Biochemist: What surface does this minibinder cover on its target, a VOC family protein from Bacteroidota?

Target sequence: MRAINPWINFNGNAEEAFNFYRSVLGGEFTKIIRFKDLANEQFQVSYEDAHKIMRIGLPIGKSNVLLANDVPSFMGTVNENENRSKIVVNAESREEAEQLFNGLSAGGEVEGPIDDSPWGTYAGMFRDKYGIEWIIEFDPNI

Starting binder: SLLEEARKIIADGKSKGLDPEEMGLYLFFFLFKKGASAIEEFLSLEDQFTEEDREVASEVEFFKNLFPDFVKRNQ

The predicted pose of the binder on its target:
């Protein structure tokens, strides 16, 4: 297993939340990308979305990163009363990815069966029997 | 064409110093905003992809799977 990285969706307060997390966990953010940083003629960004976080990371421990984005207005909103985070596992091999997928998804709901993509990744996603959402991925190019 | 538009987004992301994962997320938001089916339409063009297109497409698919509830709502 290469890493386990939580990914969390926010409705506009990701930066505030991550400042709080950093104040407890320590560390420094990875590159912060806001929607305004991407704006151009092909990707227009509303005033409401301009300062929202497109991607932020807070490294924790040796190899793991706490990850998040704000949901931009054109995508809608995350339901804060449901599972709004996913546990992303970067496996070291196809065999490990398959074993983790099969084991952790048992008794749950498969949302995307683990399978090869045309791009060479091997990935799947599910909600486990306790309601936690997971993505299992093996990327041979990492 | 959709592929030409996607390539312009990739070029823009590269000019802004985005790595492949960041590029994939950027392209994912662009395709999502473009409308229903745009993500799947883009991914279906795989026989026309360069290596760069494939690398970014891998990340677009990752983010499609990261946000399945949003993708379903848009359809």
């Amino acid at each position: 297993m290469r890493a386990i990285n939580p990914w969390i969706n926010f409705n506009g307060n990701a930066e505030e939340a991550f400042n709080f997390y950093r104040s407890v966990l320590g560390g420094e953010f990875t590159k912060i990308i806001r929607f305004k940083d991407l704006a151009n003629e092909q990707f227009q960004v509303s005033y409401e979305d301009a300062h929202k976080i497109m991607r932020i990371g807070l490294p924790i421990g040796k190899s793991n990163v706490l990850l998040a984005n704000d949901v931009p207005s054109f995508m809608g909103t995350v339901n804060e009363n449901e599972n709004r985070s996913k546990i992303v596992v970067n496996a070291e091999s196809r065999e490990e990815a398959e074993q983790l997928f099969n084991g952790l998804s048992a008794g749950g709901e498969v949302e995307g069966p683990i399978d090869d993509s045309p791009w060479g990744t091997y990935a799947g996603m599910f909600r486990d029997k306790y309601g936690i959402e997971w993505i299992i991925e093996f990327d041979p190019n990492i | 064409s959709l592929l030409e538009e996607a390539r312009k987004i990739i070029a823009d992301g590269k000019s802004k110093g985005l790595d492949p994962e960041e590029m994939g997320l950027y392209l994912f938001f662009f395709l999502f905003k473009k409308g229903a089916s745009a993500i799947e339409e883009f991914l279906s063009l795989e026989d026309q992809f360069t290596e760069e297109d494939r690398e970014v497409a891998s990340e677009v698919e990752f983010f499609k799977n990261l946000f399945p509830d949003f993708v379903k709502r848009n359809q």

Structural biologist: Its helices lie across a sheet bordered by loops and short helices, rich in aromatic residues and methionines. All structures and outcomes here are computed, so experiments might show something different. Edits are always in the binder, and the residues they touch are the target's. Each trial is compared with the parent sequence, the best design so far.

Biochemist: Binder Ser58 touches Trp119, Leu66 touches Trp7 and Lys86, and Phe67 touches Asn9, Asn69 and Met75. Is binding worse or better with p.Ser58Trp, p.Leu66Tyr and p.Phe67Arg?

Structural biologist: Predicted to be worse. No reliable pose emerges, so crowding from the larger rings is only a guess.

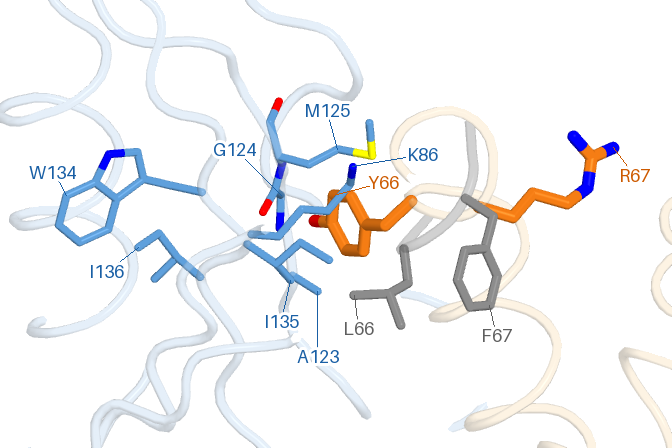
Edits p.Leu66Tyr and p.Phe67Arg, overlaid on the earlier pose, with old side chains gray, new ones orange and target residues, including Lys86, Met125 and Ile135, blue. Here and below, any dashes link polar atoms that lie close in one sampled model; the text goes by what most predictions agree on, which may be fewer bonds.

Biochemist: Binder Lys16 hydrogen-bonds to the Asp37 and Leu38 backbone. Tyr26 bonds to Asn40 and the Leu38 backbone while lying against Leu38 and Phe43, and Ala57 touches Trp119. Do p.Lys16Leu, p.Tyr26Asn and p.Ala57Tyr undermine what the parent sequence does well?

Structural biologist: Yes, severely, in the prediction. The binder cannot be placed with confidence. Losing the ring and hydrogen bonds beside target Leu38 may contribute.

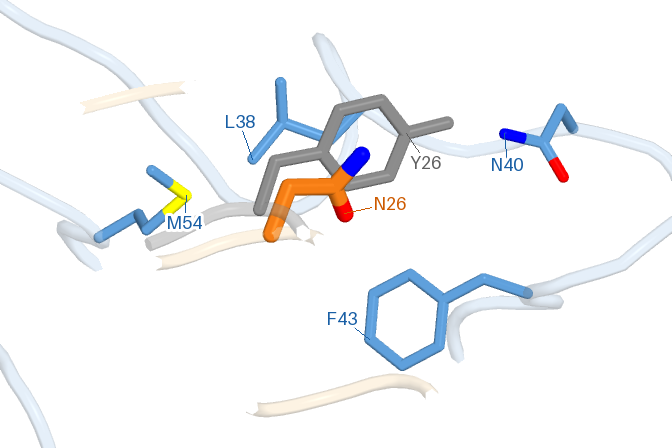
Edit p.Tyr26Asn with target Leu38, Asn40, Phe43 and Met54.

Biochemist: Binder Lys8 meets Gln42, Leu25 meets Trp7 and Met54, and Phe62 covers Val88, Ile135 and Glu137. Do p.Lys8His, p.Leu25Phe and p.Phe62Tyr favour or disfavour binding?

Structural biologist: They are predicted to disfavour it. The pose is uncertain, though extra bulk against the sheet could be responsible.

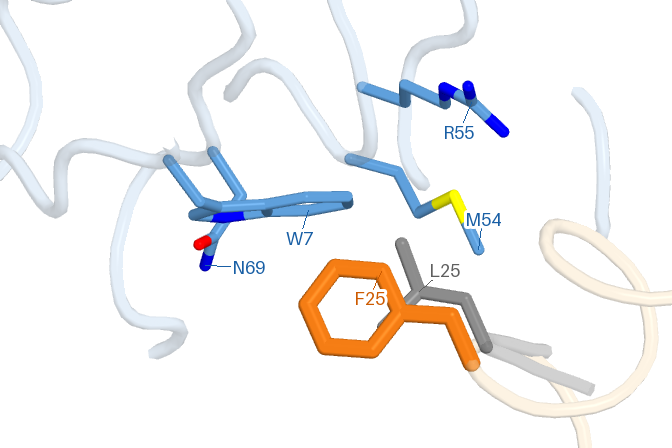
Edit p.Leu25Phe with target Trp7, Met54, Arg55 and Asn69.

Biochemist: Binder Lys33 bonds to the Gln44 backbone and touches Phe74, while Ser58 and Glu61 touch Trp119. What consequence do p.Lys33Gln, p.Ser58Ala and p.Glu61Asn have?

Structural biologist: Essentially none for predicted binding, so the parent sequence stays. Gln33 keeps both contacts and adds Phe43, while Ala58 and Asn61 still reach Trp119. Neither lost charge seems essential.

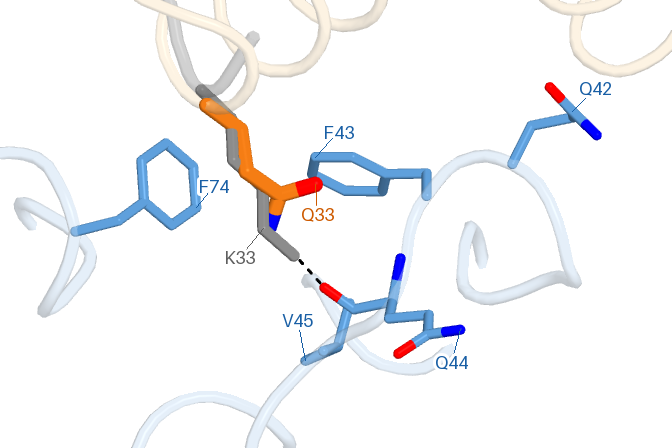
Edit p.Lys33Gln with target Phe43, Gln44 and Phe74.

Biochemist: Binder Tyr26 engages Leu38, Asn40 and Phe43, Phe32 rests on Phe74 and Met75, and Glu61 on Trp119. With p.Tyr26Gln, p.Phe32Thr and p.Glu61Thr, would the binder hold more firmly?

Structural biologist: No, it is predicted to hold far less firmly, without a dependable pose. Trading aromatic rings for polar groups probably leaves the target's hydrophobic patches poorly covered.

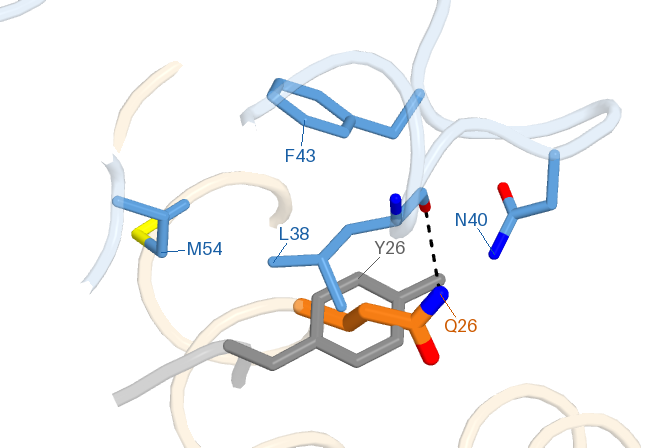
Edit p.Tyr26Gln with target Leu38, Asn40, Phe43 and Met54.

Biochemist: In the binder's fourth helix, Glu61 touches Trp119 and Asn65 touches Met125. Is binding worse or better with p.Glu61Tyr and p.Asn65Leu?

Structural biologist: Better, by prediction, and both enter the parent sequence. Tyr61 lies against Ser117 and Trp119, Leu65 reaches Ala123 and Ile135, and binder Arg54 also meets Trp119. A ring beside the tryptophan and leucine on a nonpolar patch both plausibly help, but neither is tested alone.

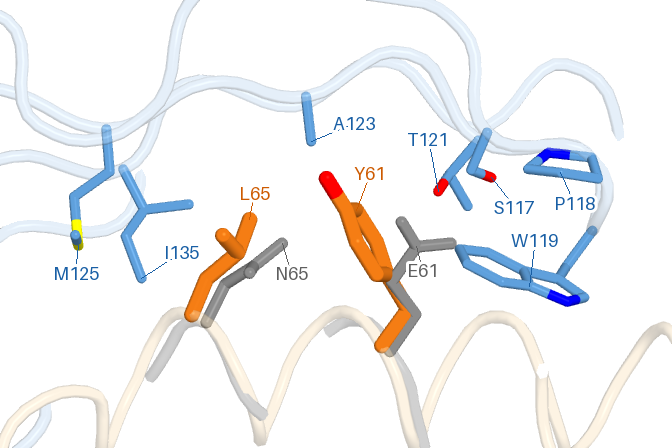
Edits p.Asn65Leu and p.Glu61Tyr with target Ser117, Trp119, Ala123 and Ile135.

Biochemist: Binder Tyr26 bonds to Leu38 and Asn40, Glu46 touches Pro118, and Leu66 sits among Trp7, Lys86 and Ile135. Do p.Tyr26Leu, p.Glu46Ser and p.Leu66Arg undermine the parent sequence?

Structural biologist: Yes, predicted binding falls sharply. Leu26 touches Leu38 and Phe43 without the hydrogen bonds, and binder Lys16 loses its bonds too. Ser46 keeps Pro118. Arg66 retains Trp7 and Ile135 and even forms a salt bridge with Glu137. That gain apparently cannot offset loosening around Leu38, or perhaps the cost of burying a charge.

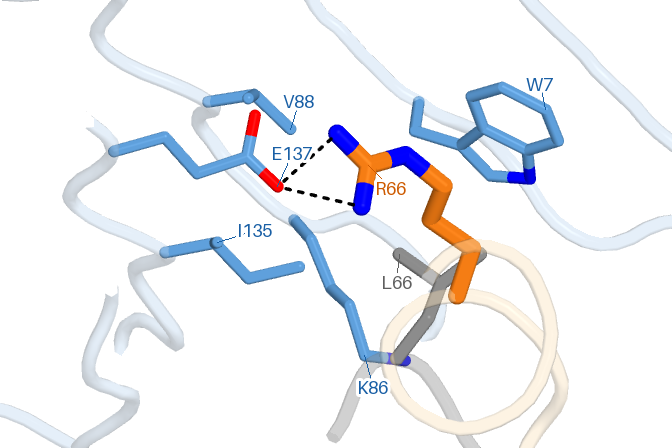
Edit p.Leu66Arg with target Trp7, Lys86, Ile135 and Glu137.

Biochemist: Binder Ile9 only grazes Gln42 and Phe43, while Lys33 reaches the Gln44 backbone and Phe74. Comment on whether p.Ile9Ser and p.Lys33Asn favour binding.

Structural biologist: They strongly disfavour it in the model. Ser9 makes no lasting contact, and Asn33 keeps Phe74 but loses the hydrogen bond. Since glutamine preserves that bond, asparagine is probably too short, although losing isoleucine may also matter.

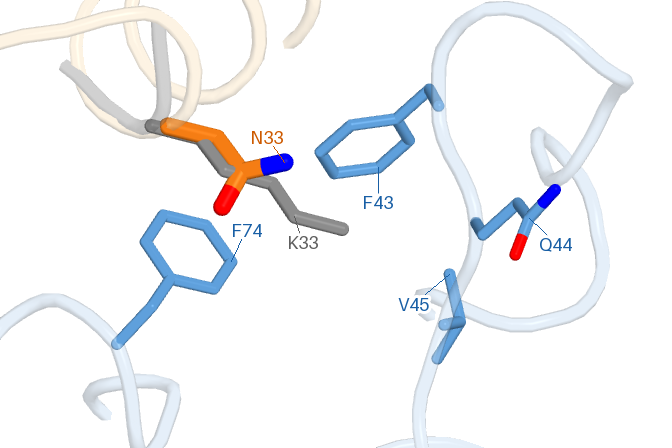
Edit p.Lys33Asn with target Phe43, Gln44 and Phe74.

Biochemist: Binder Phe32 covers Phe74 and Met75, and Phe49, in a loop, touches Trp119. What follows from p.Phe32Ile and p.Phe49Leu?

Structural biologist: Computed binding is about unchanged, and neither is kept. Ile32 holds the same partners, while Leu49 just brushes Trp119. A nonpolar side chain without a ring seems sufficient at both positions.

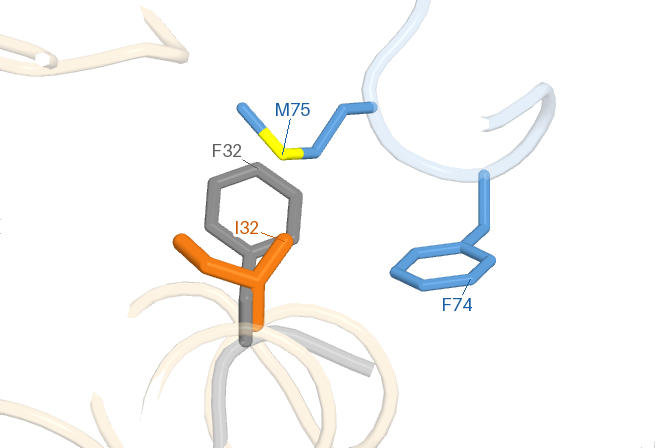
Edit p.Phe32Ile with target Phe74 and Met75.

Biochemist: Binder Leu25 touches Trp7 and Met54, Tyr26 engages Leu38, Asn40 and Phe43, and Phe70 spans Val71, Met75, Thr77 and Val78. Would p.Leu25Gln, p.Tyr26Trp and p.Phe70Leu give a firmer hold?

Structural biologist: Yes, a firmer one is predicted, and all three carry forward. Gln25 hydrogen-bonds to Arg55 and the Met54 backbone. Trp26 gives up tyrosine's bonds but nestles among Phe35, Leu38, Ala39, Phe43 and Met54. Leu70 keeps only Met75. The broader ring probably fills that hydrophobic pocket better, though the credit cannot be divided.

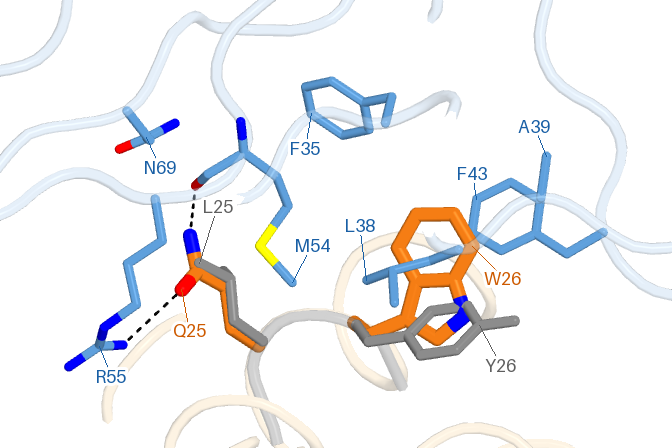
Edits p.Tyr26Trp and p.Leu25Gln with target Phe35, Leu38, Phe43, Met54 and Arg55.

Biochemist: Binder Glu22 forms a salt bridge with Lys31 and touches target Ile33. Gln25 bonds to Met54 and Arg55, and Phe29 sits among Phe35, Phe43, Met54, Pro72, Phe74 and Met75. Is binding worse or better with p.Glu22Trp, p.Gln25Val and p.Phe29Trp?

Structural biologist: Far worse, as modelled, with no trustworthy pose. The edits remove polar partners for the target, and tryptophan may overfill a site that phenylalanine already fits.

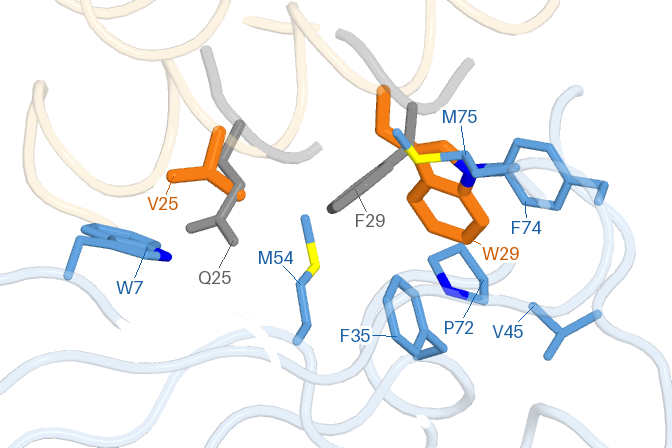
Edits p.Phe29Trp and p.Gln25Val with target Trp7, Phe35, Met54, Phe74 and Met75.

Biochemist: Binder Glu59 lies near the similarly charged Asp139, and Phe62 covers Trp7, Val88, Ile135 and Glu137. Do p.Glu59Asp and p.Phe62Pro undermine the parent sequence?

Structural biologist: Yes, greatly, according to the prediction. Neither new residue keeps a stable contact, and binder Leu65 loses Ile135. Proline removes the ring and, lacking a backbone hydrogen-bond donor, probably distorts the helix.

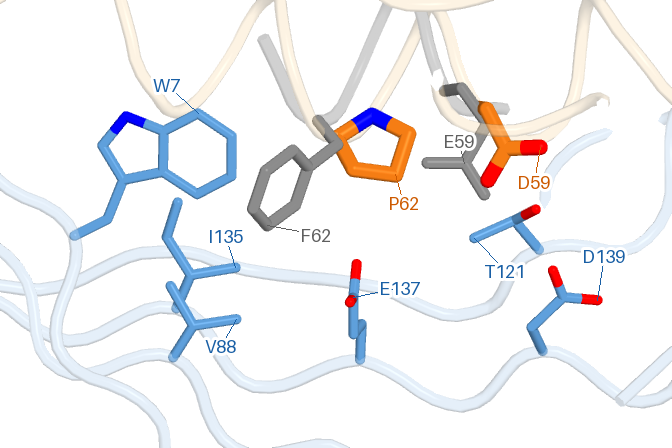
Edits p.Phe62Pro and p.Glu59Asp with target Trp7, Val88, Ile135 and Asp139.

Biochemist: Binder Lys33 contacts Phe43, Phe74 and the Gln44 backbone, Phe67 touches Asn9 and Met75, and Pro68 skims Lys86, Glu111 and Met125. Do p.Lys33Gln, p.Phe67Asn and p.Pro68Ser favour or disfavour binding?

Structural biologist: They favour predicted binding, and all join the parent sequence. Gln33 preserves lysine's contacts, Asn67 keeps Met75 and Ser68 settles on Met125. Nearby, binder Leu66 gains packing against Lys86, and Leu70 against Val71. Removing proline may let the fourth helix seat better, but no edit is isolated.

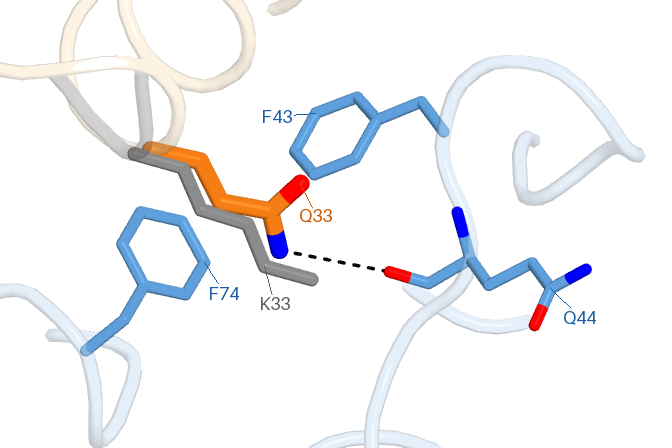
Edit p.Lys33Gln with target Phe43, Gln44 and Phe74.

Biochemist: Binder Gln25 bonds to Met54 and Arg55, and Leu65 now rests on Gly124 and Met125. What consequence do the reversions p.Gln25Leu and p.Leu65Asn have?

Structural biologist: Little for expected binding, so the parent sequence stands. Leu25 returns to Trp7 and Met54, and Asn65 touches Met125. Unless their effects cancel, the earlier gains may owe more to accompanying edits, such as those giving binder Trp26 and Tyr61.

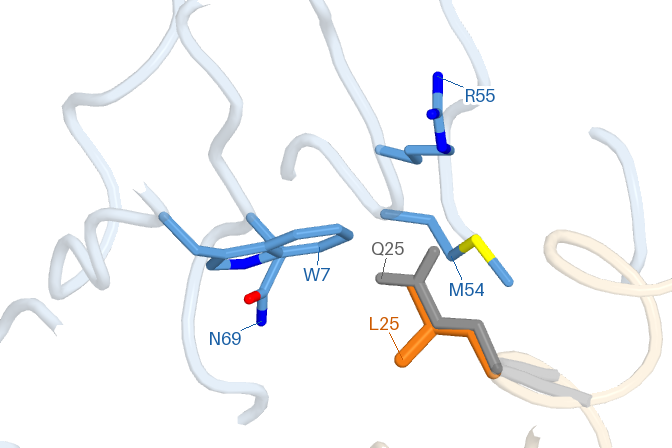
Edit p.Gln25Leu with target Trp7, Met54 and Arg55.

Biochemist: Binder Tyr61 touches Trp119, Leu65 touches Gly124 and Met125, and Leu66 contacts Trp7, Lys86 and Ile135. With p.Tyr61Met, p.Leu65Asp and p.Leu66Gln, would the binder hold more firmly?

Structural biologist: No, much less firmly in the model. Met61 scarcely reaches Trp119, and Asp65 keeps only Met125. Gln66 retains Trp7 and bonds to Asn9 but loses Lys86 and Ile135. This helix face probably becomes too polar for the sheet beneath it.

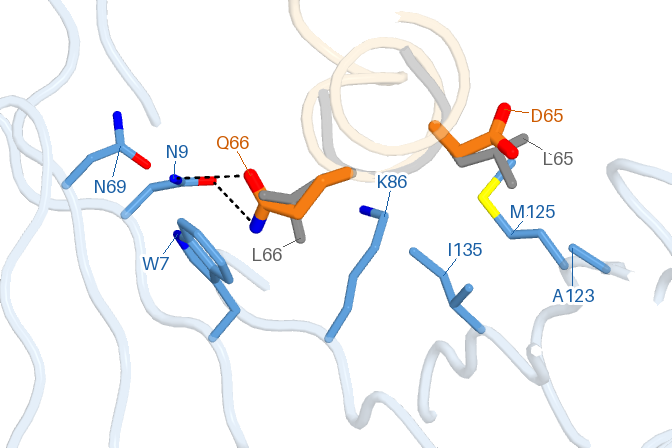
Edits p.Leu66Gln and p.Leu65Asp with target Trp7, Asn9, Lys86, Met125 and Ile135.

Biochemist: Binder Trp26 occupies the pocket around Phe35, Leu38 and Phe43, while Leu65 and Ser68 share Met125. Is binding worse or better with p.Trp26Tyr, p.Leu65Asn and p.Ser68Pro?

Structural biologist: Predicted to be far worse. Tyr26 recovers its hydrogen bonds but loses Phe35, Ala39 and Met54. Asn65 touches Met125, and Pro68 touches Lys86 and Met125. Since Asn65 is tolerated in another trial, suspicion falls on the smaller ring, the restored proline or both.

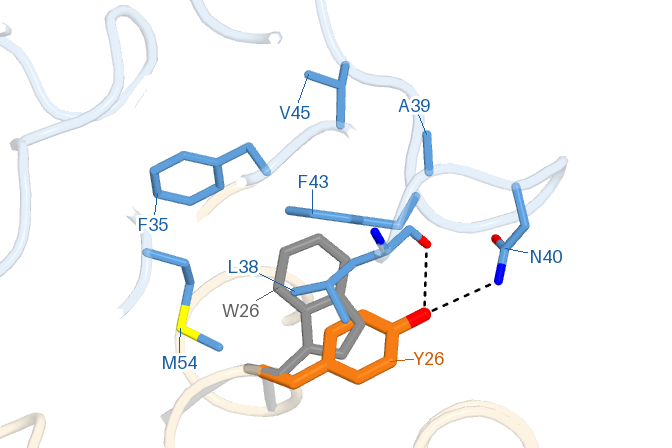
Edit p.Trp26Tyr with target Phe35, Leu38, Asn40, Phe43 and Met54.

Biochemist: Binder Tyr61 meets Trp119, Leu65 meets Gly124 and Met125, and Arg73 bonds to the Thr77 backbone. Do p.Tyr61Asn, p.Leu65Asp and p.Arg73Val undermine the parent sequence?

Structural biologist: Yes, modelled binding weakens. Asn61 still touches Trp119 and Asp65 touches Met125, but Val73 has no consistent partner. The missing bond, the lost ring or a charge beside methionine could each contribute.

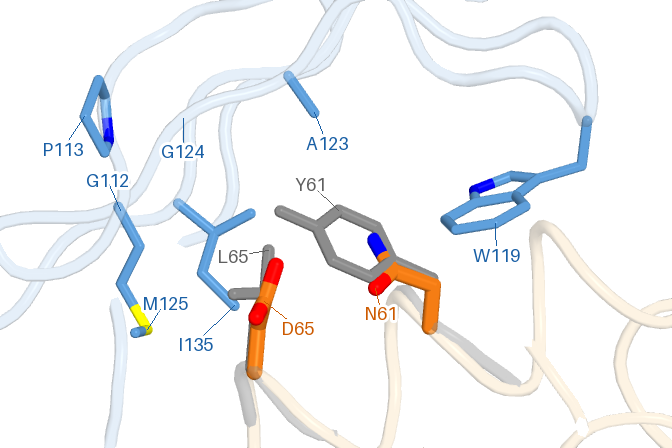
Edits p.Leu65Asp and p.Tyr61Asn with target Trp119, Gly124 and Met125.

Biochemist: Binder Glu55 has no regular target contact, and Tyr61 lies on Trp119. Comment on whether p.Glu55Ala and p.Tyr61Phe favour or disfavour binding.

Structural biologist: They are predicted to do neither, and are not kept. Ala55 remains without a partner and Phe61 keeps Trp119, suggesting that tyrosine's hydroxyl is dispensable.

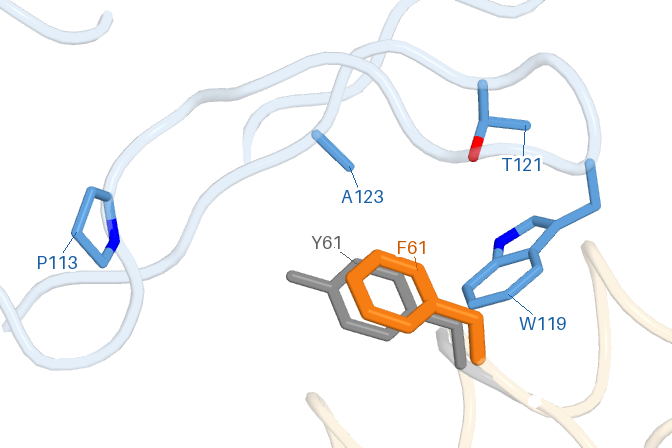
Edit p.Tyr61Phe with target Pro113, Trp119, Thr121 and Ala123.

Biochemist: Which design comes out best overall?

Structural biologist: The one carrying p.Leu25Gln, p.Tyr26Trp, p.Lys33Gln, p.Glu61Tyr, p.Asn65Leu, p.Phe67Asn, p.Pro68Ser and p.Phe70Leu. It is predicted to bind far better than the start, with a confidently modelled interface.

Its sequence is: SLLEEARKIIADGKSKGLDPEEMGQWLFFFLFQKGASAIEEFLSLEDQFTEEDREVASEVYFFKLLNSDLVKRNQ

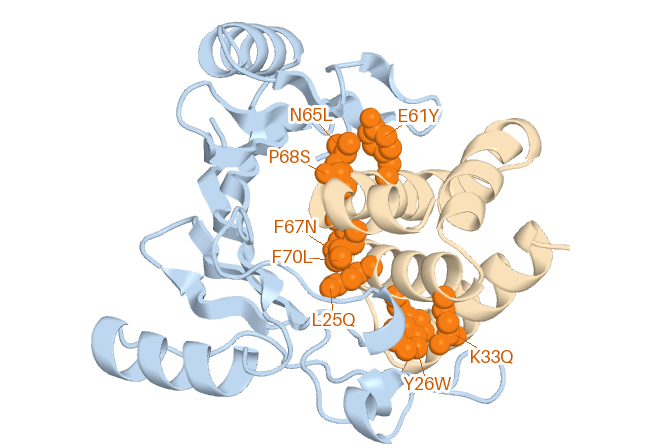
The whole final complex, with the target pale blue, the binder pale orange and side chains that differ from the start as orange spheres.

Biochemist: What does this target want from a binder?

Structural biologist: The predictions favour two largely hydrophobic helix faces, although grouped edits make each preference an inference. On the binder's second helix, they favour tryptophan at 26 and phenylalanine at 29, against target Phe35, Phe43 and Met54. Position 32 suits a nonpolar residue, 25 accepts glutamine or leucine, and 33 suits glutamine or lysine, long enough to reach the target's Gln44 backbone.

On the fourth helix, they favour an aromatic ring at 61 beside target Trp119, with phenylalanine at 62 and leucine at 66 over target Trp7 and Ile135. An uncharged residue at 65, serine at 68 and arginine at 73 complete that face. They argue against shrinking position 26, enlarging 29, placing charge at 65 or 66, or putting proline in the fourth helix. Added hydrogen bonds or salt bridges do not reliably make up for lost hydrophobic packing.